The target is a filamentous hemagglutinin N-terminal domain-containing protein from Pseudomonas.

Target sequence: GSGLSHNKFSDYNVGQQGVILNNATGRTQETQLGGIILGNPNLGGRAANVILNEVNGGSPSQLKGYTEVAGQSAHVIVANPYGVSCNGCGFINTPKATLTTGKPVVRV

Starting antibody Fv, numbered sequentially along each chain: VH: EVQLVQSGAEVKKPGSSVKVSCKASGYTFTKYFMHWVRQAPGQGLEWIGEILPAYGVTKYNQKFKDRATLTVDKSTSTAYMELSSLRSEDTAVYYCARAGPPRFIAYMAVWGQGTLVTVSS VL: DIQMTQSPSSVSASVGDRVTITCKASQSIDDNLAWYQQKPGKSPKLLIYKVGNLQSGVPSRFSDSGSGTDFTLTISSLQPEDFATYFCQQGEDNPLTFGGGTKVEIK

This is the structural model for those sequences.
């Protein structure tokens, strides 16, 4: 309910095929990378303003392809204290993207 | 009808730059990736890179990353490819090509007529 | 880079012949392959994409097959307008790469 989608991973990488972060509240959603997809039922009708991908598994993240936000545009954060590299990465449908080695602090 | 109309042929000296334009019509310019591909005389096709006009995101063939720049002007539905530090081996026909629909962005569904760039001293 | 090797480099054929062109990838590209036709002085034209998907307006005599590394383009009954050079292209990995081309000539 805070407008934050907080995802935790042991490993987070984006291959050349790209990834889609599903922030769509409708039944279907048009995307560049995947065509028409089903909306995200876990949103409860309210899209996130921030999608935080927190990585804690001890391996750096390699971003080699596009990351697309499906549906409502959202700020994408990839936080990995072991490093994040962008080699040919890009972001679709996001007002900004943050790649950080900092540990995120989430407040209510 | 979907059309891609490119700027005219260019003759350039080594060391200079060229900027080729590609004006799109007949579709929503911002919704499709635009690819750039070149073909040296009598040779095969070589991918230079791609751009998504809505967001300006680009990918380049690493061979060209330091010399090629892809841009768009959304207000005129025009894509541009600039290649700097030209050499004689850059002599080729340069094509813009609109990608296929979503899920098929790696395929080049509609092509411009081509722009011959000749690099000679 | 994924290398795409086409064979033959040229083929002489008559109207009505069945023509088969092969394309081999240096590593698996699943079904992420397209075929293009190019006539002299003209831009390439997309025929088939992602193995089995015929582009709108392309005659049904064109078909392809394959997955992994080995792919074929077949023209079931060659027509006068089919004399051209054909290229394959992989869409699996960056950079996108093309085969060297196969010229189909009138006998």
């Amino acid at each position: 309910g805070s407008g934050l989608s907080h995802n935790k991973f042991s490993d987070y990488n984006v291959g050349q095929q790209g990834v889609i972060l599903n922030n769509a509240t409708g039944r279907t959603q048009e995307t560049q990378l995947g065509g028409i997809i089903l909306g995200n039922p876990n949103l409860g009708g309210r899209a996130a303003n921030v999608i935080l991908n927190e990585v804690n598994g001890g391996s750096p993240s390699q971003l080699k392809g596009y990351t697309e936000v499906a549906g409502q545009s959202a700020h994408v954060i990839v936080a990995n204290p072991y490093g994040v590299s962008c080699n040919g990465c890009g972001f679709i449908n996001t007002p900004k993207a943050t790649l950080t080695t900092g540990k995120p602090v989430v407040r209510v | 009808e979907v059309q891609l109309v490119q700027s005219g042929a260019e003759v350039k000296k080594p060391g200079s730059s060229v900027k080729v334009s590609c004006k799109a019509s007949g579709y929503t310019f911002t919704k499709y990736f635009m690819h750039w591909v070149r073909q040296a005389p009598g040779q095969g096709l070589e991918w230079i890179g791609e751009i998504l006009p809505a967001y300006g995101v680009t990918k380049y063939n690493q061979k060209f990353k330091d010399r090629a720049t892809l841009t768009v002007d959304k207000s005129t539905s025009t894509a541009y490819m600039e290649l700097s530090s030209l050499r004689s081996e850059d002599t080729a026909v340069y094509y813009c090509a609109r990608a296929g629909p979503p899920r098929f962005i790696a395929y080049m569904a509609v092509w411009g007529q081509g722009t011959l760039v000749t690099v000679s001293s | 880079d994924i290398q795409m090797t086409q064979s033959p480099s040229s083929v002489s054929a008559s109207v009505g012949d069945r023509v088969t062109i092969t394309c081999k990838a240096s590593q698996s590209i699943d079904d992420n392959l397209a075929w293009y036709q190019q006539k002299p002085g003209k831009s390439p034209k997309l025929l088939i994409y992602k193995v089995g998907n015929l582009q709108s307006g392309v005659p049904s005599r064109f078909s392809d097959s394959g997955s992994g590394t080995d792919f074929t383009l077949t023209i079931s009954s060659l027509q006068p307008e089919d004399f051209a050079t054909y290229f394959c292209q992989q869409g699996e990995d960056n950079p996108l790469t093309f085969g060297g081309g196969t010229k189909v000539e009138i006998k």

All structures and binding outcomes here were predicted by computer; none was measured in an experiment.

## Trial 1: Heavy-chain 52

The first swap was heavy-chain L52→I, at a CDR-H2 leucine that rested against target Q32 and I92. Predicted affinity rose sharply over the starting design, and this variant became the running best. Isoleucine kept both contacts and added target Y66, while the backbone of heavy-chain T30 gained a hydrogen bond to target Q32. The two side chains are the same size, so branching closer to the backbone probably suited the site better.

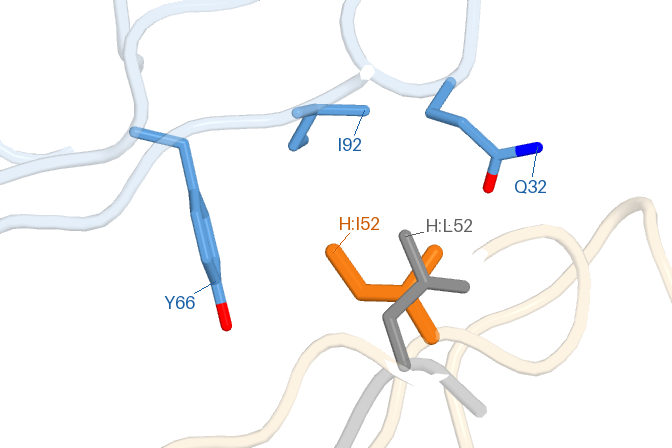
Heavy-chain L52→I beside target Q32, Y66 and I92, with the old side chain gray, the new one orange and target residues blue. The close-ups each come from a single predicted structure, whose polar contacts are dashed; the discussion ignores those that don't recur across predictions.

## Trial 2: Heavy-chain 54

Heavy-chain A54→K replaced a CDR-H2 alanine that only grazed target Q32. Predicted affinity held about level, and the swap was not kept. Lysine made the same marginal contact, suggesting that its length and charge found no useful partner.

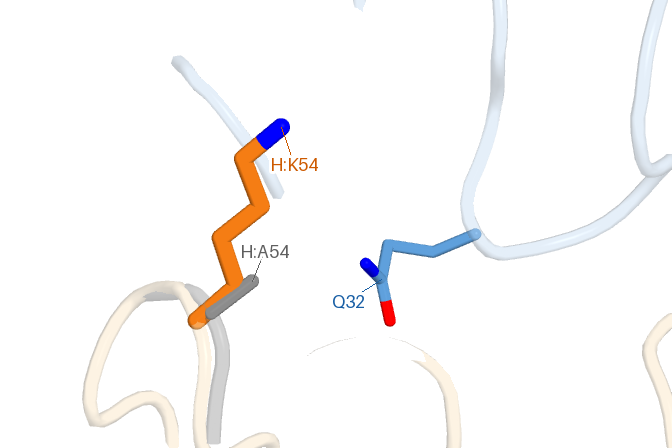
Heavy-chain A54→K beside target Q32.

## Trial 3: Light-chain 94

In CDR-L3, light-chain N94→T changed a residue in faint contact with target G88. With little change in predicted affinity, the running best stood. Threonine brushed target Q16 and G88, apparently too lightly to matter.

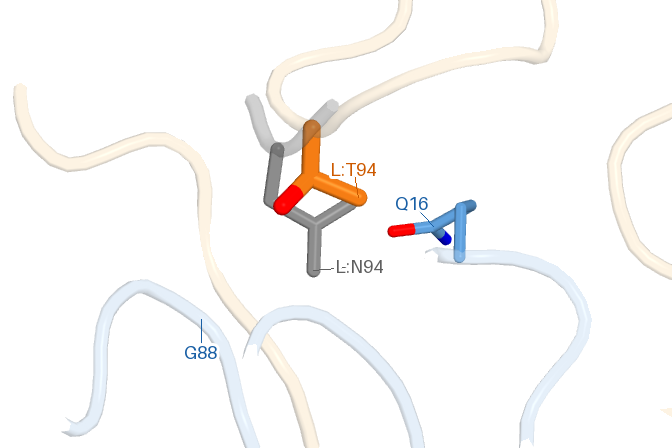
Light-chain N94→T near target Q16 and G88.

## Trial 4: Heavy-chain 59 and 103

Heavy-chain K59→Q/R103→Q removed two positive charges. The CDR-H2 lysine lay against target Y66 and G88 and hydrogen-bonded to the G88 backbone. The CDR-H3 arginine made a backbone-to-backbone hydrogen bond with target L33, and both pressed on target G34 and bonded to its backbone.

Predicted affinity fell, and the pair was dropped. Heavy-chain Q59 kept the packing and moved its hydrogen bond to the target C89 backbone, whereas heavy-chain Q103 only skimmed target L33 and G34. The looser CDR-H3 contact may have contributed, but this trial did not separate the swaps.

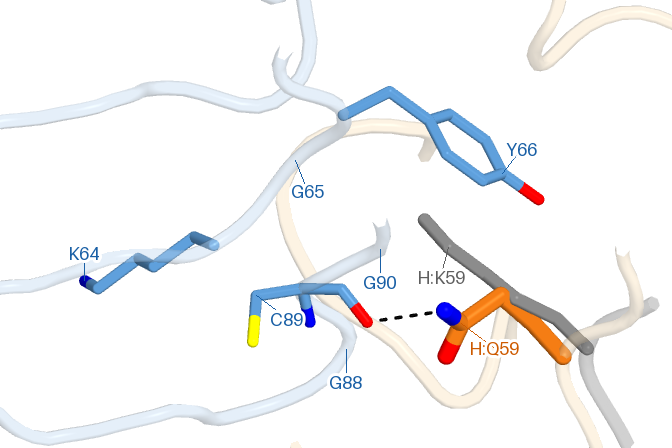
Heavy-chain K59→Q with target K64 to Y66 and G88 to G90.

## Trial 5: Heavy-chain 59, 103 and 106

Heavy-chain K59→Q/R103→Q/A106→L repeated those swaps and added one at a CDR-H3 alanine with no consistent target contact. Again predicted affinity fell below that of the running best.

Heavy-chain Q59 behaved as before, and heavy-chain Q103 retained the backbone bond to target L33 but lost G34. The leucine reached target Q16, and light-chain N94 settled against target G88. These gains apparently did not offset the cost of the glutamines in this background.

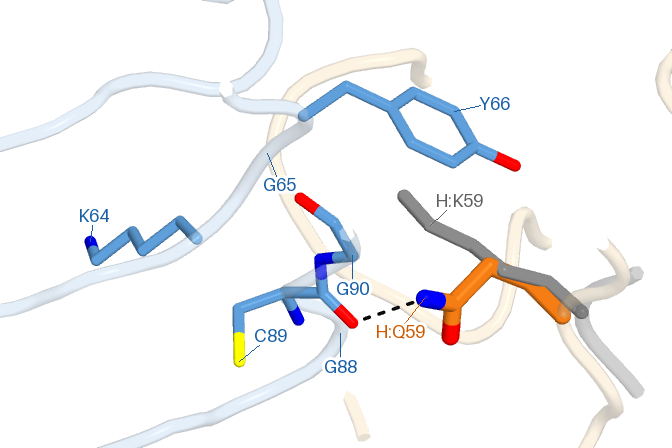
Heavy-chain K59→Q near target Y66, G88 and C89.

## Trial 6: Light-chain 93

Light-chain D93→N neutralized a CDR-L3 aspartate at the fringe of target Q16 and K64. Predicted affinity hardly moved, so aspartate stayed. Asparagine sat just as loosely, suggesting that the charge contributed little despite the nearby lysine.

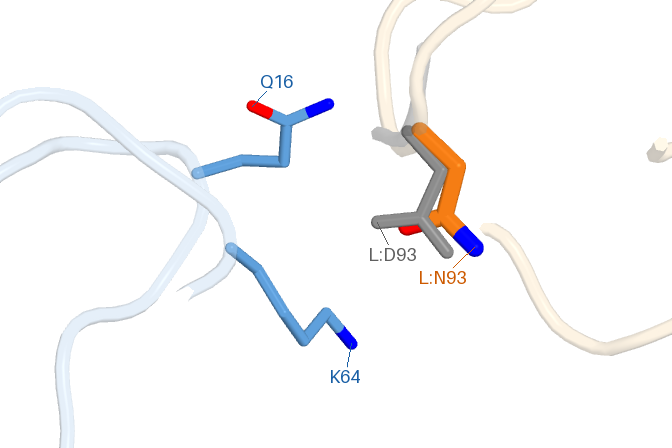
Light-chain D93→N beside target Q16 and K64.

## Trial 7: Heavy-chain 33 and 59

Heavy-chain F33→S/K59→D changed a CDR-H1 phenylalanine that leaned on target Y66 and the lysine spanning target Y66 and G88. A steep fall in predicted affinity ruled the pair out. The variant could not be placed reliably on the target, so its contacts were unknown. Plausibly the shorter side chains left target Y66 uncovered, and aspartate could not replace lysine as a hydrogen-bond donor.

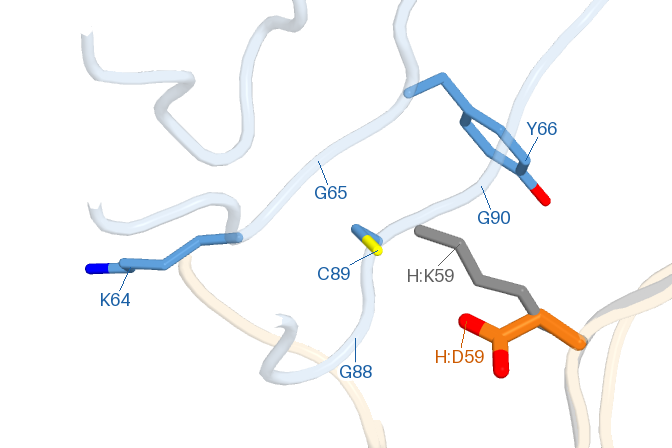
Heavy-chain K59→D near target Y66, G88 and C89, with the variant overlaid on the earlier design's pose.

## Trial 8: Heavy-chain 50 and 54

Heavy-chain E50→V/A54→Q replaced a CDR-H2 glutamate that packed against and hydrogen-bonded to target Y66, along with the alanine near target Q32. Predicted affinity fell sharply, and neither swap was kept. Valine scarcely reached target Y66, and glutamine remained peripheral. Losing the tyrosine's polar partner was the likelier cause, although that swap was not tested alone.

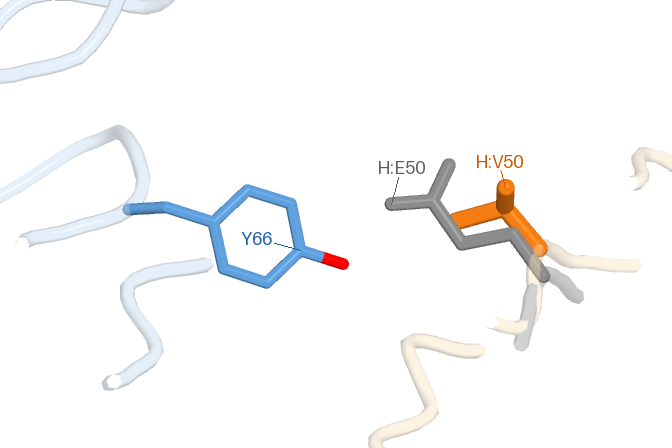
Heavy-chain E50→V beside target Y66.

## Trial 9: Heavy-chain 33, 59 and 102

Heavy-chain F33→Y/K59→N/P102→F altered two neighbors of target Y66 and a CDR-H3 proline lying on target G34 and G35. The variant was discarded after a large fall in predicted affinity. No dependable binding geometry emerged. A bulky ring may have fitted poorly where proline approached the glycines, but any of the swaps could have been responsible.

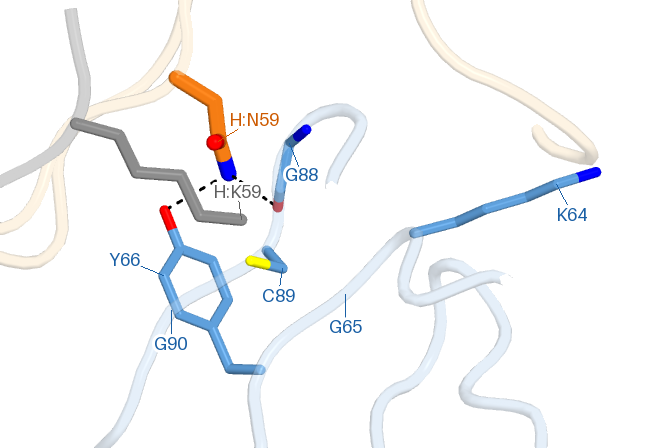
Heavy-chain K59→N with target Y66, G88 and C89.

## Trial 10: Heavy-chain 52, 59 and 102

Heavy-chain I52→L/K59→F/P102→Q reverted the isoleucine touching target Q32, Y66 and I92 and replaced the same lysine and proline. Predicted affinity fell far below the running best, which stood. The pose was too uncertain to read. The reversion presumably surrendered the earlier gain, and phenylalanine could not supply lysine's side-chain hydrogen bond.

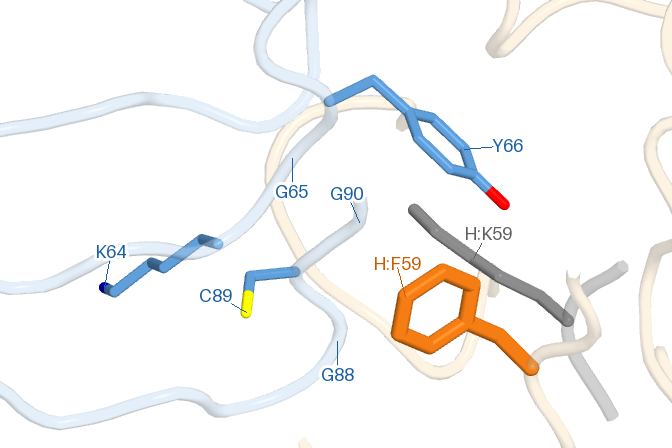
Heavy-chain K59→F near target Y66, G88 and C89.

## Trial 11: Heavy-chain 52 and light-chain 94

Heavy-chain I52→T/light-chain N94→G shrank that isoleucine and the asparagine that grazed target G88. Predicted affinity was essentially unchanged, and neither swap was adopted.

Threonine only brushed target Q32 and I92, and glycine had no stable contact, but heavy-chain V57 now packed against target I92. That may have compensated. Threonine also shares isoleucine's β-branch, consistent with shape mattering at this position.

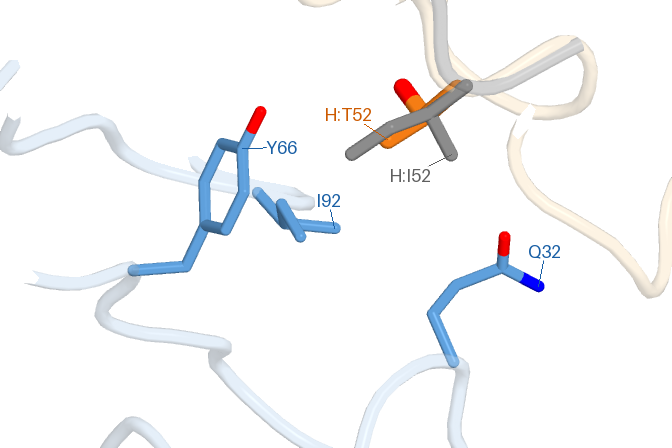
Heavy-chain I52→T among target Q32, Y66 and I92.

## Trial 12: Heavy-chain 105 and light-chain 94

Heavy-chain I105→F/light-chain N94→R enlarged two loosely engaged residues, a CDR-H3 isoleucine near target L33 and Y66 and the asparagine near target G88. Predicted affinity rose, and both swaps entered the running best.

Phenylalanine packed against target Q17 and L33, while arginine only skimmed target Q16 and Y66. The broad ring probably covered surface that isoleucine had missed, though a contribution from arginine could not be excluded.

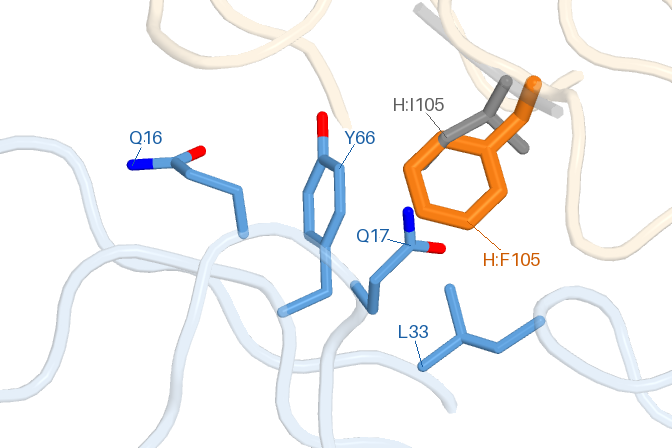
Heavy-chain I105→F with target Q16, Q17, L33 and Y66.

## Trial 13: Heavy-chain 50 and 55, light-chain 32

Next came heavy-chain E50→L/heavy-chain Y55→N/light-chain N32→E. The glutamate bonded to target Y66, the CDR-H2 tyrosine covered target Q32, I92 and N93, and the CDR-L1 asparagine grazed target Q17. Predicted affinity fell steeply, and all three were dropped. No trustworthy pose remained, but losing both a hydrogen-bond partner and a broad aromatic contact was a reasonable explanation.

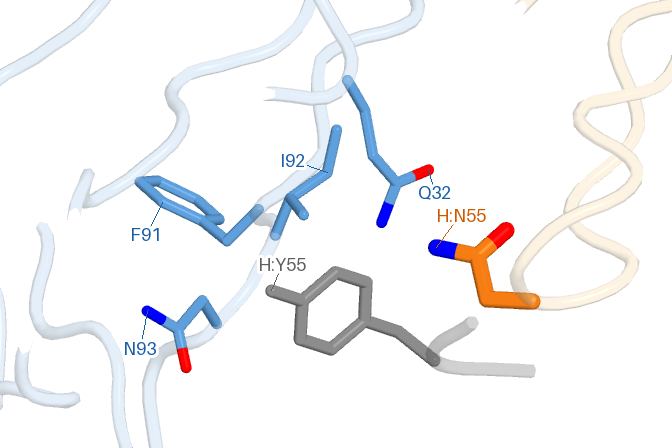
Heavy-chain Y55→N beside target Q32, F91, I92 and N93.

## Trial 14: Heavy-chain 33 and 55, light-chain 93

Heavy-chain F33→N/heavy-chain Y55→I/light-chain D93→Y replaced the ring on target Y66, the ring over target Q32, I92 and N93, and an aspartate now hydrogen-bonded to target Q16. The fall in predicted affinity was large, leaving the running best in place. The binding mode was unresolved; removing two aromatic surfaces together may have cost too much packing.

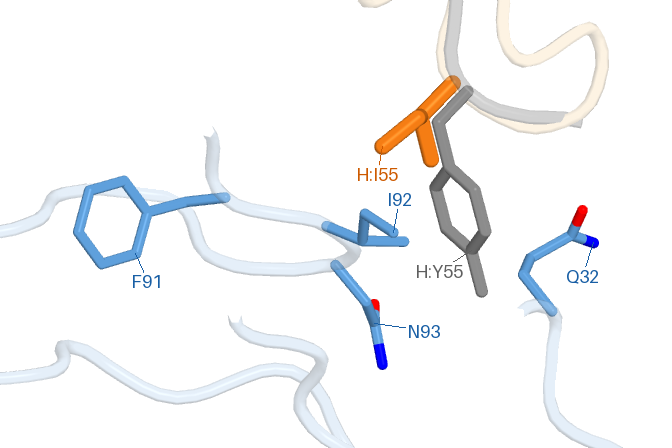
Heavy-chain Y55→I near target Q32, I92 and N93, with the variant superposed on the earlier design's pose.

## Trial 15: Heavy-chain 55, 102 and 103

Heavy-chain Y55→S/P102→A/R103→K changed the same tyrosine and the two CDR-H3 residues holding target L33 to G35. Predicted affinity fell heavily, and nothing was carried forward. New contacts could not be assigned with confidence. Serine probably covered too little surface, and losing proline may have loosened the loop.

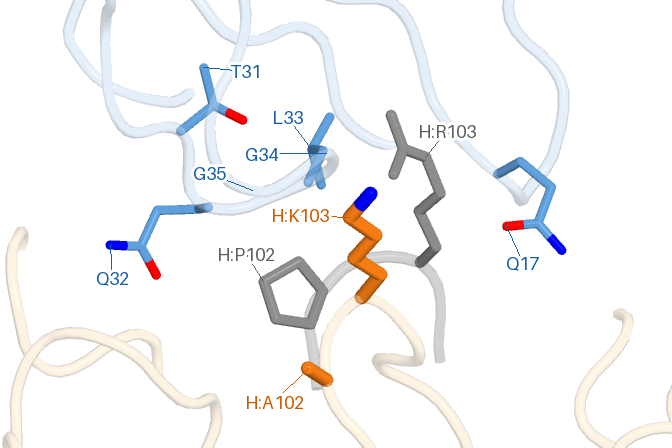
Heavy-chain P102→A/R103→K near target Q17 and T31 to G35, with the variant overlaid on the earlier design's pose.

## Trial 16: Heavy-chain 57, 58 and 105

Heavy-chain V57→T/T58→V/F105→Y involved a CDR-H2 valine against target Y66, a threonine just within reach of it, and the phenylalanine on target Q17 and L33. Predicted affinity fell, so the set was rejected.

Both CDR-H2 positions kept their contacts. Tyrosine stayed on target L33 and hydrogen-bonded to the target Q16 and Q17 backbones, while heavy-chain K59 lost a contact it had acquired with target C89. The added hydroxyls may have cost more to strip of water than the new bonds repaid, but the contacts alone did not explain the fall.

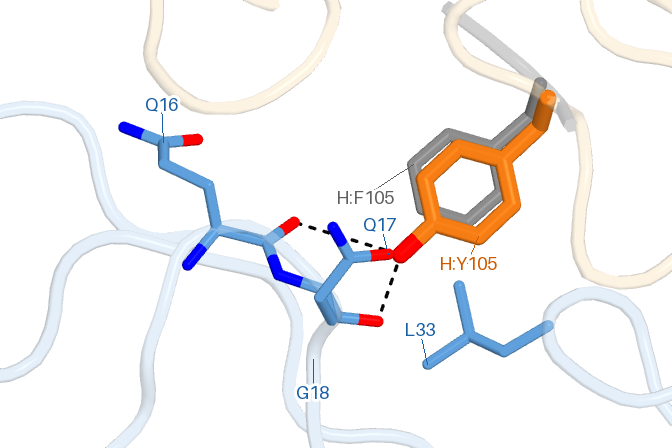
Heavy-chain F105→Y with target Q16, Q17, G18 and L33.

## Trial 17: Heavy-chain 59 and 106, light-chain 93

Heavy-chain K59→Q/heavy-chain A106→L/light-chain D93→E changed the lysine on target Y66, G88 and C89, the unengaged alanine, and the aspartate bonded to target Q16. Predicted affinity rose, and all three swaps joined the running best.

Glutamine lay against target Y66 and G88, bonding to the backbone of C89 instead of G88. Leucine packed against target Q16, and glutamate made no lasting contact. The leucine's packing plausibly helped, but no swap was isolated. The same two heavy-chain swaps had accompanied a fall in trial 5, with a different third swap and background.

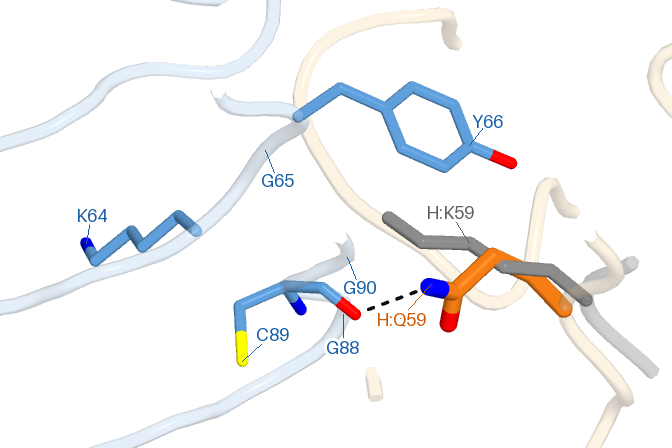
Heavy-chain K59→Q beside target Y66, G88 and C89.

## Trial 18: Heavy-chain 103

Heavy-chain R103→Q, now alone, replaced the arginine engaging target L33 and G34. Predicted affinity stayed about the same, and arginine was retained. Glutamine lost the target G34 contacts but preserved the backbone bond to L33. The arginine side chain therefore seemed dispensable here, which cautioned against blaming its loss alone for trials 4 and 5.

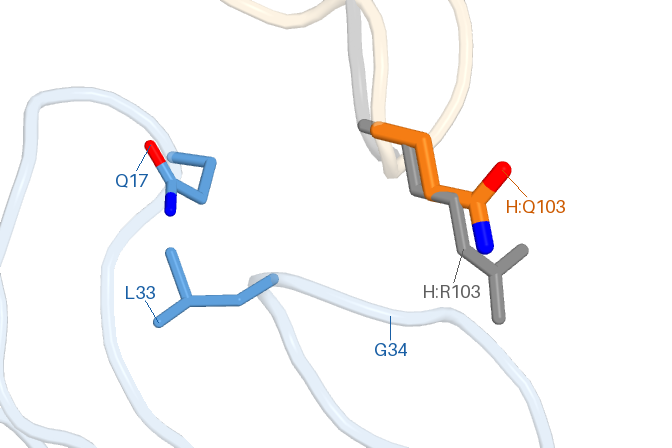
Heavy-chain R103→Q near target Q17, L33 and G34.

## The final design and what the predictions favored

The best design came from trial 17 and carried heavy-chain L52→I/K59→Q/I105→F/A106→L and light-chain D93→E/N94→R. Its predicted affinity was far above that of the start, and its interface was modelled with confidence.

Final sequence: VH: EVQLVQSGAEVKKPGSSVKVSCKASGYTFTKYFMHWVRQAPGQGLEWIGEIIPAYGVTQYNQKFKDRATLTVDKSTSTAYMELSSLRSEDTAVYYCARAGPPRFFLYMAVWGQGTLVTVSS VL: DIQMTQSPSSVSASVGDRVTITCKASQSIDDNLAWYQQKPGKSPKLLIYKVGNLQSGVPSRFSDSGSGTDFTLTISSLQPEDFATYFCQQGEERPLTFGGGTKVEIK

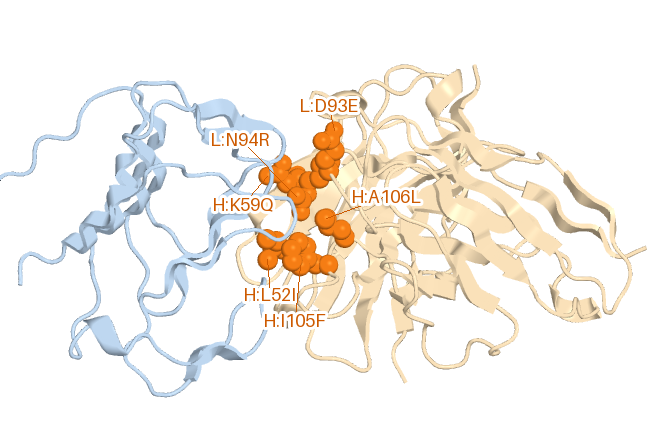
The whole final complex, with the target pale blue, the binder pale orange and side chains that differ from the start as orange spheres.

The predictions favored a heavy-chain interface built around target Y66, with aromatic F33, hydrogen-bonding E50, compact V57 and β-branched I52 surrounding it. Heavy-chain 59 suited a long hydrogen-bond donor, lysine or glutamine, able to reach the target backbone at G88 or C89. Heavy-chain Y55 spread its ring over target Q32, I92 and N93. Nearby, the heavy-chain T30 backbone bonded to target Q32, and heavy-chain K31 formed a salt bridge with target E30.

In heavy-chain CDR-H3, the favored arrangement put P102 against target G34 and G35 and paired the backbone of position 103 with target L33. Large hydrophobic side chains at heavy-chain 105 and 106 extended the packing across target L33, Q17 and Q16. Heavy-chain 54 and light-chain 93 and 94 tolerated the single swaps tried.

The predictions disfavored combinations that removed the rings at heavy-chain 33 or 55, made heavy-chain 50 hydrophobic, replaced heavy-chain P102, or put a short or aromatic residue at heavy-chain 59. Adding hydroxyls at heavy-chain 57 and 105 also accompanied a predicted loss. Each of these cautions came from grouped swaps, so the individual costs remained uncertain.